Researcher: The target is bacterial large ribosomal subunit protein bL17: MLHRKKGRKFGRKRDQHKALLKSMARSLILHEKIKTTHAKAKELAPYVEKLITRAKKNNLQAHRMIARVLDDKPRKKLVNEITKKYDKRQGGYTRITRLGARKSDSAQMAIIEFV

The starting binder is a nanobody: QVQLVETGGGSVQAGDSLTLSCAASERLSSNTWLGWYRQVPGKEREPVAALEVGSGSTNYADSVEGRFTISRDNAKNTMYLRMSSLKPEDTAVYYCAAHESSGEYVFDSYWGQGTQVTVSS

Predicted complex (target, then binder):
Amino acid sequence: MLHRKKGRKFGRKRDQHKALLKSMARSLILHEKIKTTHAKAKELAPYVEKLITRAKKNNLQAHRMIARVLDDKPRKKLVNEITKKYDKRQGGYTRITRLGARKSDSAQMAIIEFV
Amino acid sequence: QVQLVETGGGSVQAGDSLTLSCAASERLSSNTWLGWYRQVPGKEREPVAALEVGSGSTNYADSVEGRFTISRDNAKNTMYLRMSSLKPEDTAVYYCAAHESSGEYVFDSYWGQGTQVTVSS
């Protein structure tokens, strides 16, 4: 029997990746500066910046979208604190600072922070 | 509070060498990432070179690889950037930084005041 469960294996990695991205977004919002791989930071930046852009709209649709991604504490911080810093700014809400390669797996490390 | 102080900046001719020093006021943990960054007015700071304290692993920007060398003297709590074959494009304010972490999501970053490097053609 030749069939491994291709969808299960692929689907699990995608689900774990989505969960990690949401977790990193939560941590970035709460701490305003986090360390991760450069690849993850580059993926996280547009994700979080989209959340800020939507929070600036401050309408029911935006609040519903953000609530699907963030639990109450980070959502309130995003809407009430972080987004207000960028009232006049259009994009570019994050900065990525490269650190260098991690020894264990040579992954390129970075810091992502709100500007 | 960790303080970082850069020295060794100055004006030089294209092709010359300079060595920048960054002294830390206290010992940094093995989980620390040390780095040199540079900034031209109107642009964001860009990474130049990095060193992980625990592993000794180094990394360089493409524009300086082969010309710049980052190193560390553990006994003196000092990091260095040896810059050779300098070009006018290397003209910038150079900053050292230490990014000390206790976990993936918790860390402190310390920055020096910057030292000017000017390379004339």

How does it sit?

Modeller: Every structure and change in binding here is predicted, not measured. Numbering is sequential along each chain, without an antibody scheme. The binder's CDR1 Trp33 lies across target strand residues Leu99 to Arg102. Framework Tyr37 rests on target Thr97 and hydrogen-bonds to the backbone of Arg98, a residue that binder Pro47 also touches. In CDR2, Ser55 meets target Lys103, and Asn59 meets target Gly100.

In CDR3, His99 packs against target Leu99 and Ile111, while Ser101 and the Glu104 backbone hydrogen-bond to target Lys35. Binder Tyr105 covers target Met24 and Ile34, and binder Phe107 covers target Lys33 to Lys35 and Ile111.

Researcher: Taking that as the parent, does N59L+Y105W improve complementarity?

Modeller: No, predicted binding worsens. Leucine removes a polar amide beside target Gly100, and tryptophan enlarges the ring against target Met24 and Ile34. The variant has no reliable pose, so neither replacement can be singled out.

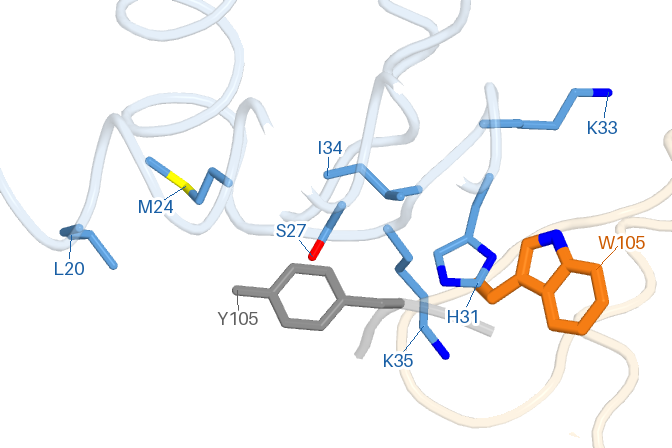
Y105W near target Met24 and Ile34, with the old side chain gray, the new one orange and target residues blue. Only one of the repeated predictions is pictured each time, with dashes for its possible hydrogen bonds; the text follows the consensus of the predictions, so the two can differ.

Researcher: Is binding better after E104D+S109L, or not?

Modeller: It's predicted to be worse. Aspartate shortens the residue whose backbone pairs with target Lys35, while leucine replaces a serine that grazes target Lys33 and Ile111. Either might disturb CDR3, but the new contacts are uncertain.

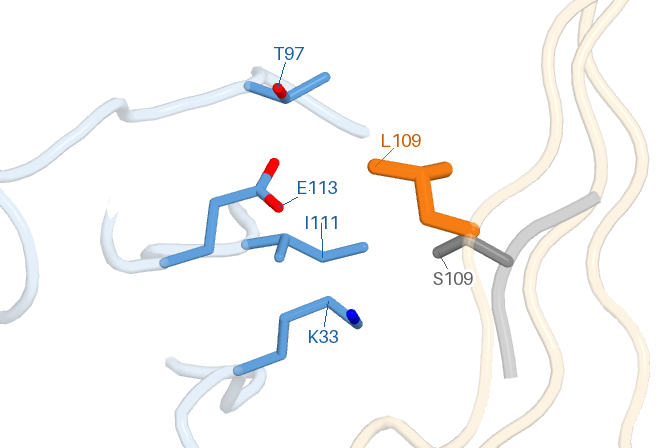
S109L near target Lys33 and Ile111.

Researcher: Could you say whether the binder attaches better after S57G+G103S?

Modeller: No, it's expected to attach about as before. Binder position 57 still brushes target Ala101, and position 103 loses a faint contact with target Lys35. Both seem peripheral here, and the parent stays.

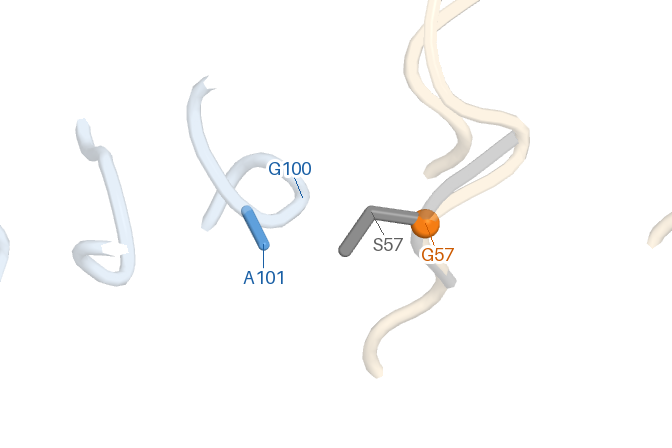
S57G near target Gly100 and Ala101, with the old binder laid onto the new pose.

Researcher: Is H99L affinity-enhancing, affinity-reducing or affinity-neutral?

Modeller: Affinity-neutral in the prediction, so it isn't kept. Leucine meets target Leu99 and Ile111 as histidine does, plausibly suiting that hydrophobic patch. Binder Tyr105 gains a backbone hydrogen bond with target Lys35, while binder Trp33 loses touch with target Ala101.

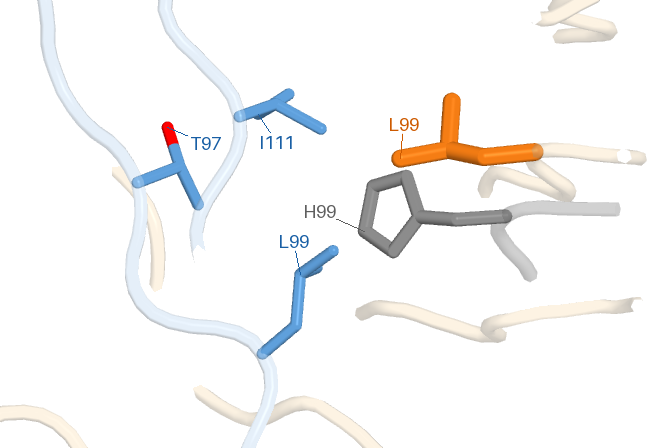
H99L near target Leu99 and Ile111.

Researcher: If the parent acquires H99Y, which way would binding move?

Modeller: Downward, the prediction says, with no dependable placement. Since histidine and leucine both fit against target Leu99 and Ile111, tyrosine may simply be too large.

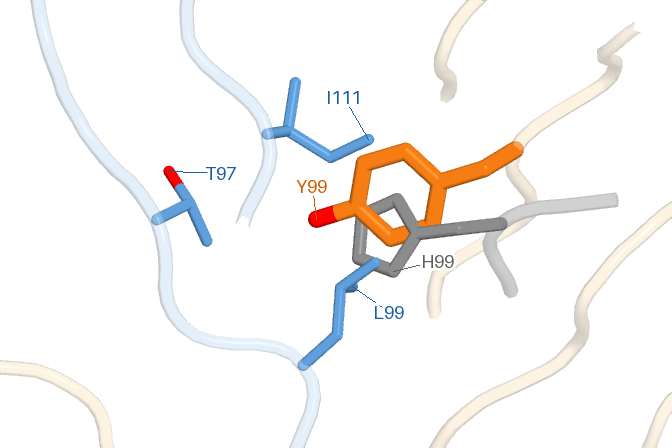
H99Y near target Thr97, Leu99 and Ile111.

Researcher: Would F107Y+S109A be a step backward?

Modeller: Yes, computed binding worsens. The ring over target Lys33 to Lys35 and Ile111 gains a hydroxyl, while binder position 109 loses one. Burying the new hydroxyl could be costly, but the pose is too uncertain to tell.

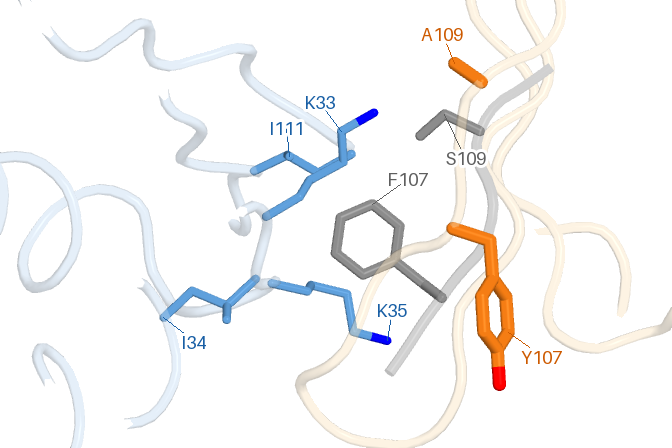
F107Y+S109A near target Lys33, Ile34, Lys35 and Ile111.

Researcher: Does S57A+H99R improve the fit?

Modeller: No, modelled binding worsens, and no convincing pose emerges. Binder Ser57 only skims target Ala101, so the likelier cause is arginine bringing length and charge to hydrophobic target Leu99 and Ile111. The pair doesn't isolate that.

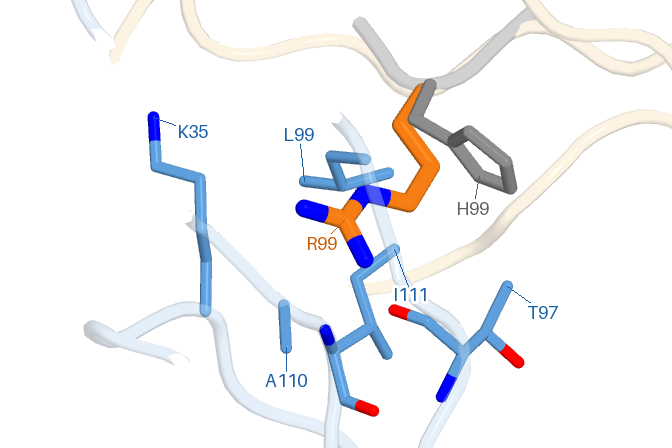
H99R near target Leu99 and Ile111, with the variant laid onto the earlier design's pose.

Researcher: Is binding better after G54R+Y105I, or not?

Modeller: Better, by prediction, and this becomes the parent. Binder position 54 makes no lasting contact as glycine or arginine. Binder Ile105 packs against target His31, whereas tyrosine lies on target Met24 and Ile34.

CDR3 also sits differently: its Val106 lies against target Lys33 and Ile34 in place of binder Phe107, pairing backbones with that lysine. The smaller isoleucine may permit this shift, though a contribution from arginine can't be excluded.

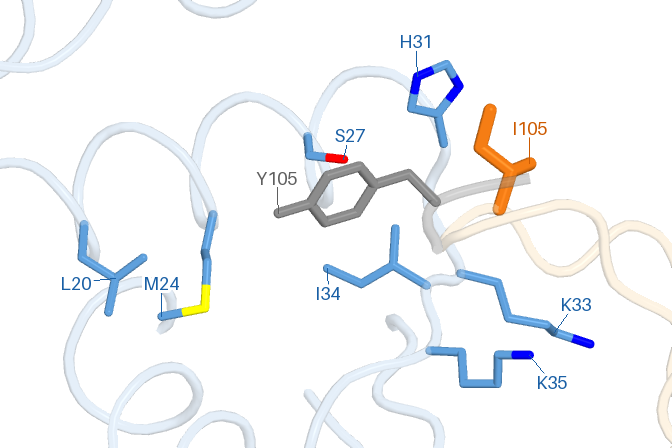
Y105I near target Met24, His31 and Ile34.

Researcher: Does this parent attach better after E52M+V53L?

Modeller: No, it's predicted to attach less well. Binder Glu52 lightly touches target Arg102 and Lys103; methionine doesn't, and binder position 53 stays out of contact. Binder Ser55 also leaves target Lys103, and binder Asn59 loses a hydrogen bond to the target's Ala101 backbone. Removing an acid beside basic residues may loosen CDR2.

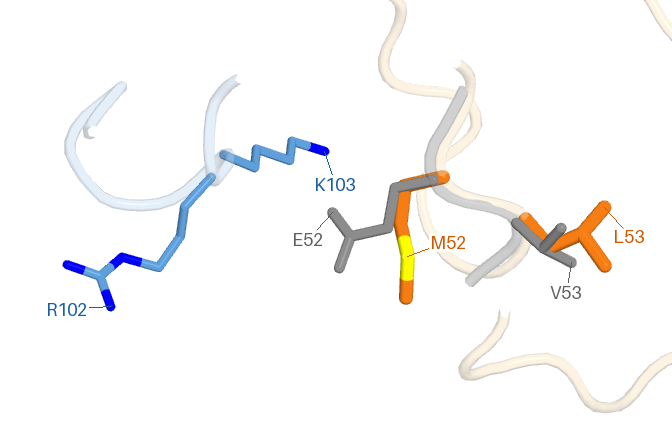
E52M+V53L near target Arg102 and Lys103.

Researcher: How would you categorise S55T+G103S?

Modeller: Affinity-reducing, as computed. Threonine still meets target Lys103, while binder position 103 loses its light touch on target Lys35. Binder Phe107 returns to the target strand, and binder Val106 loses its backbone bond and packing at target Lys33 and Ile34. That reversal may explain the decline.

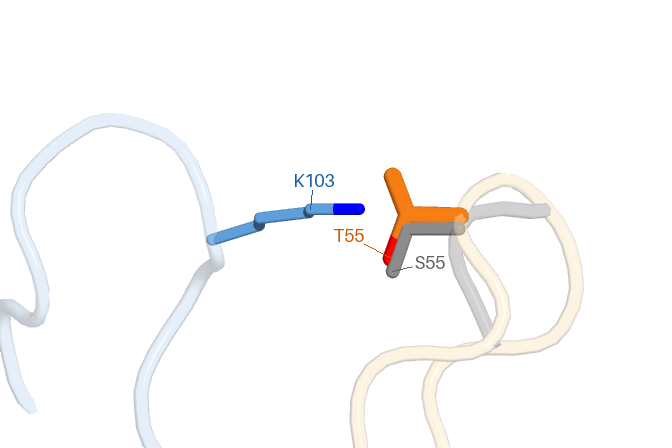
S55T beside target Lys103.

Researcher: Suppose the parent acquires S101R+I105L. Where does binding go?

Modeller: Sharply downward in the prediction, with no trustworthy pose. Arginine puts a long, positive side chain where serine hydrogen-bonds to target Lys35, which could cause repulsion. Leucine changes the branching beside target His31.

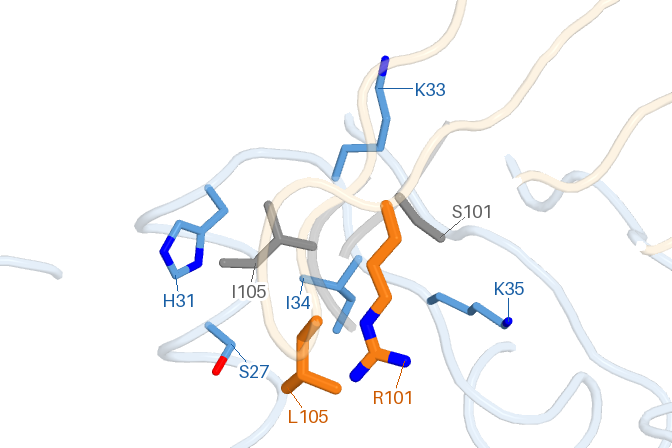
S101R+I105L near target His31 and Lys35.

Researcher: Would S55N+S109D set the binder back?

Modeller: Yes, predicted binding is far worse. In the parent, Ser55 touches target Lys103 and Ser109 hydrogen-bonds to target Lys33. Aspartate near lysine sounds attractive, but this variant can't be placed reliably, and the contacts don't explain the loss.

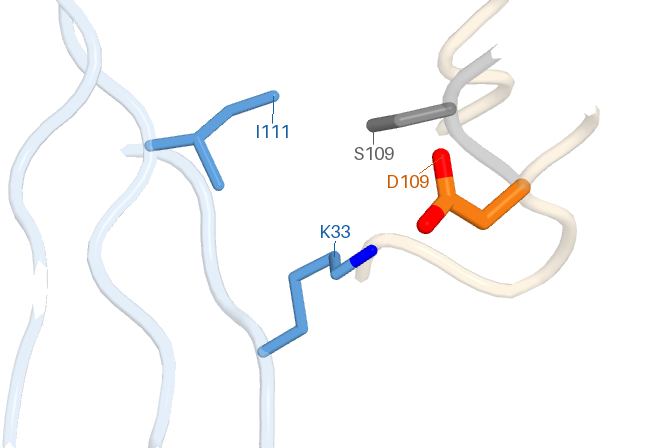
S109D near target Lys33 and Ile111.

Researcher: Does S55A+I105L improve complementarity?

Modeller: No, computed binding is about unchanged, so the parent stays. Alanine keeps the contact with target Lys103, and leucine that with target His31. Binder Glu52 gains a hydrogen bond to the target's Lys103 backbone, and binder Ser101 and Gly103 gain contacts with target Lys35, but binder Val106 loses its backbone bond. Leucine's tolerance here suggests that arginine is the main problem in S101R+I105L.

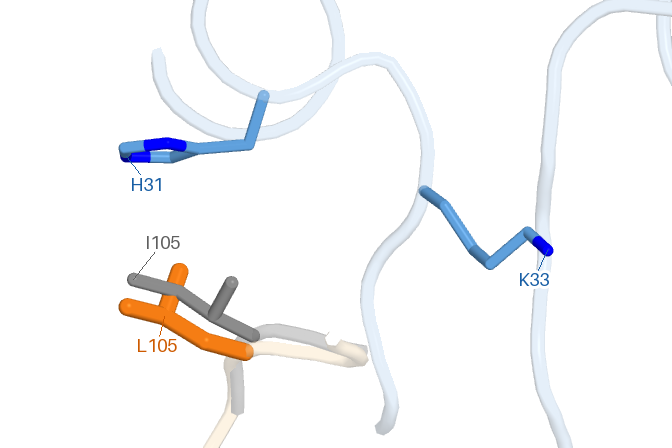
I105L near target His31 and Lys33.

Researcher: Is binding better after S101T+E104M, or not?

Modeller: Better, as modelled, and both replacements carry forward. Threonine keeps the hydrogen bond to target Lys35 and adds packing against it. Methionine trades glutamate's hydrogen bond to target Ser27 for packing on target Ile34, preserving the backbone pairing with target Lys35. The binder's Gly103 backbone also bonds to that lysine. Added nonpolar contact probably helps, though the credit can't be divided.

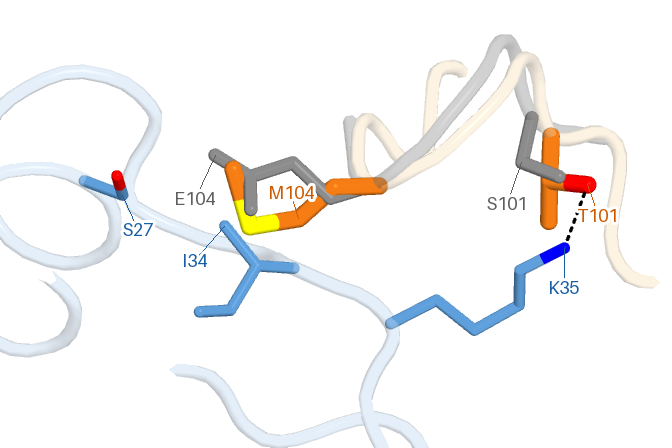
S101T+E104M near target Ser27, Ile34 and Lys35.

Researcher: Could you say whether it attaches better after F107R?

Modeller: Yes, it's predicted to attach better, making this the parent. Neither phenylalanine nor arginine holds a steady target contact here, and binder Thr101 loses its hydrogen bond to target Lys35. The contacts don't explain the gain; arginine may simply suit an exposed position.

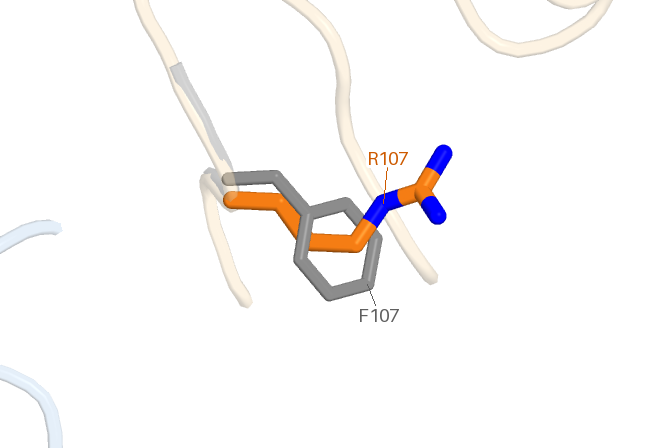
F107R, with no target residue close enough to be drawn.

Researcher: Which category fits S55Y+I105P?

Modeller: Affinity-reducing, by prediction. Tyrosine still meets target Lys103, proline still meets target His31, and binder Glu52 gains a hydrogen bond to the target's Lys103 backbone. Nothing there accounts for the decline, though proline might constrain CDR3 or tyrosine crowd CDR2.

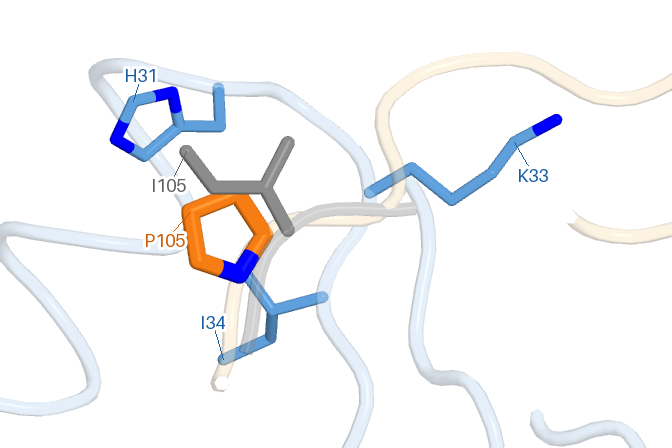
I105P near target His31, Lys33 and Ile34.

Researcher: Which design is best overall?

Modeller: The one carrying G54R+S101T+E104M+Y105I+F107R. It's predicted to bind far better than the start, with moderate confidence in its interface. Its sequence is: QVQLVETGGGSVQAGDSLTLSCAASERLSSNTWLGWYRQVPGKEREPVAALEVRSGSTNYADSVEGRFTISRDNAKNTMYLRMSSLKPEDTAVYYCAAHETSGMIVRDSYWGQGTQVTVSS

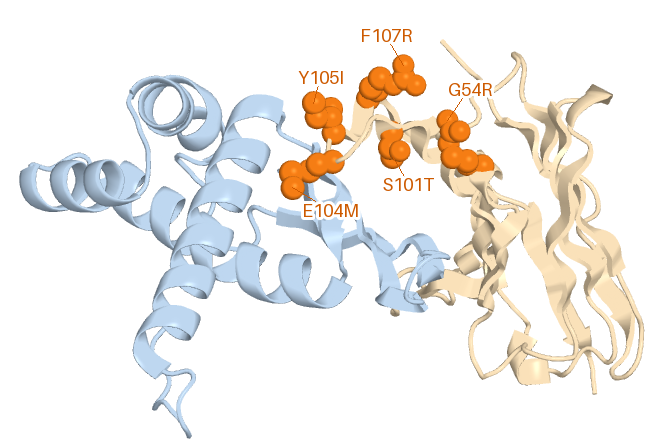
The whole final complex, with the target pale blue, the binder pale orange and side chains that differ from the start as orange spheres.

Researcher: What does this target want from a binder?

Modeller: The predictions favor covering two strands. Along target Thr97 to Arg102, they retain the binder's aromatic Trp33, Tyr37 and Trp111, supported by Pro47 and Asn59. Binder position 99 suits histidine or leucine, and Glu52 and a small residue at 55 seem useful near target Lys103.

Along target Lys33 to Lys35, they favor backbone pairing and nonpolar packing from binder Met104 and Val106, with aliphatic Ile105 against target His31. Small hydroxyl side chains suit binder positions 101 and 109, and arginine beats phenylalanine at 107 once that position leaves the interface.

They disfavor tyrosine at binder position 99. Less certainly, because these replacements come in pairs, they argue against arginine at 99 or 101, proline at 105, and replacing Glu52 or Ser109.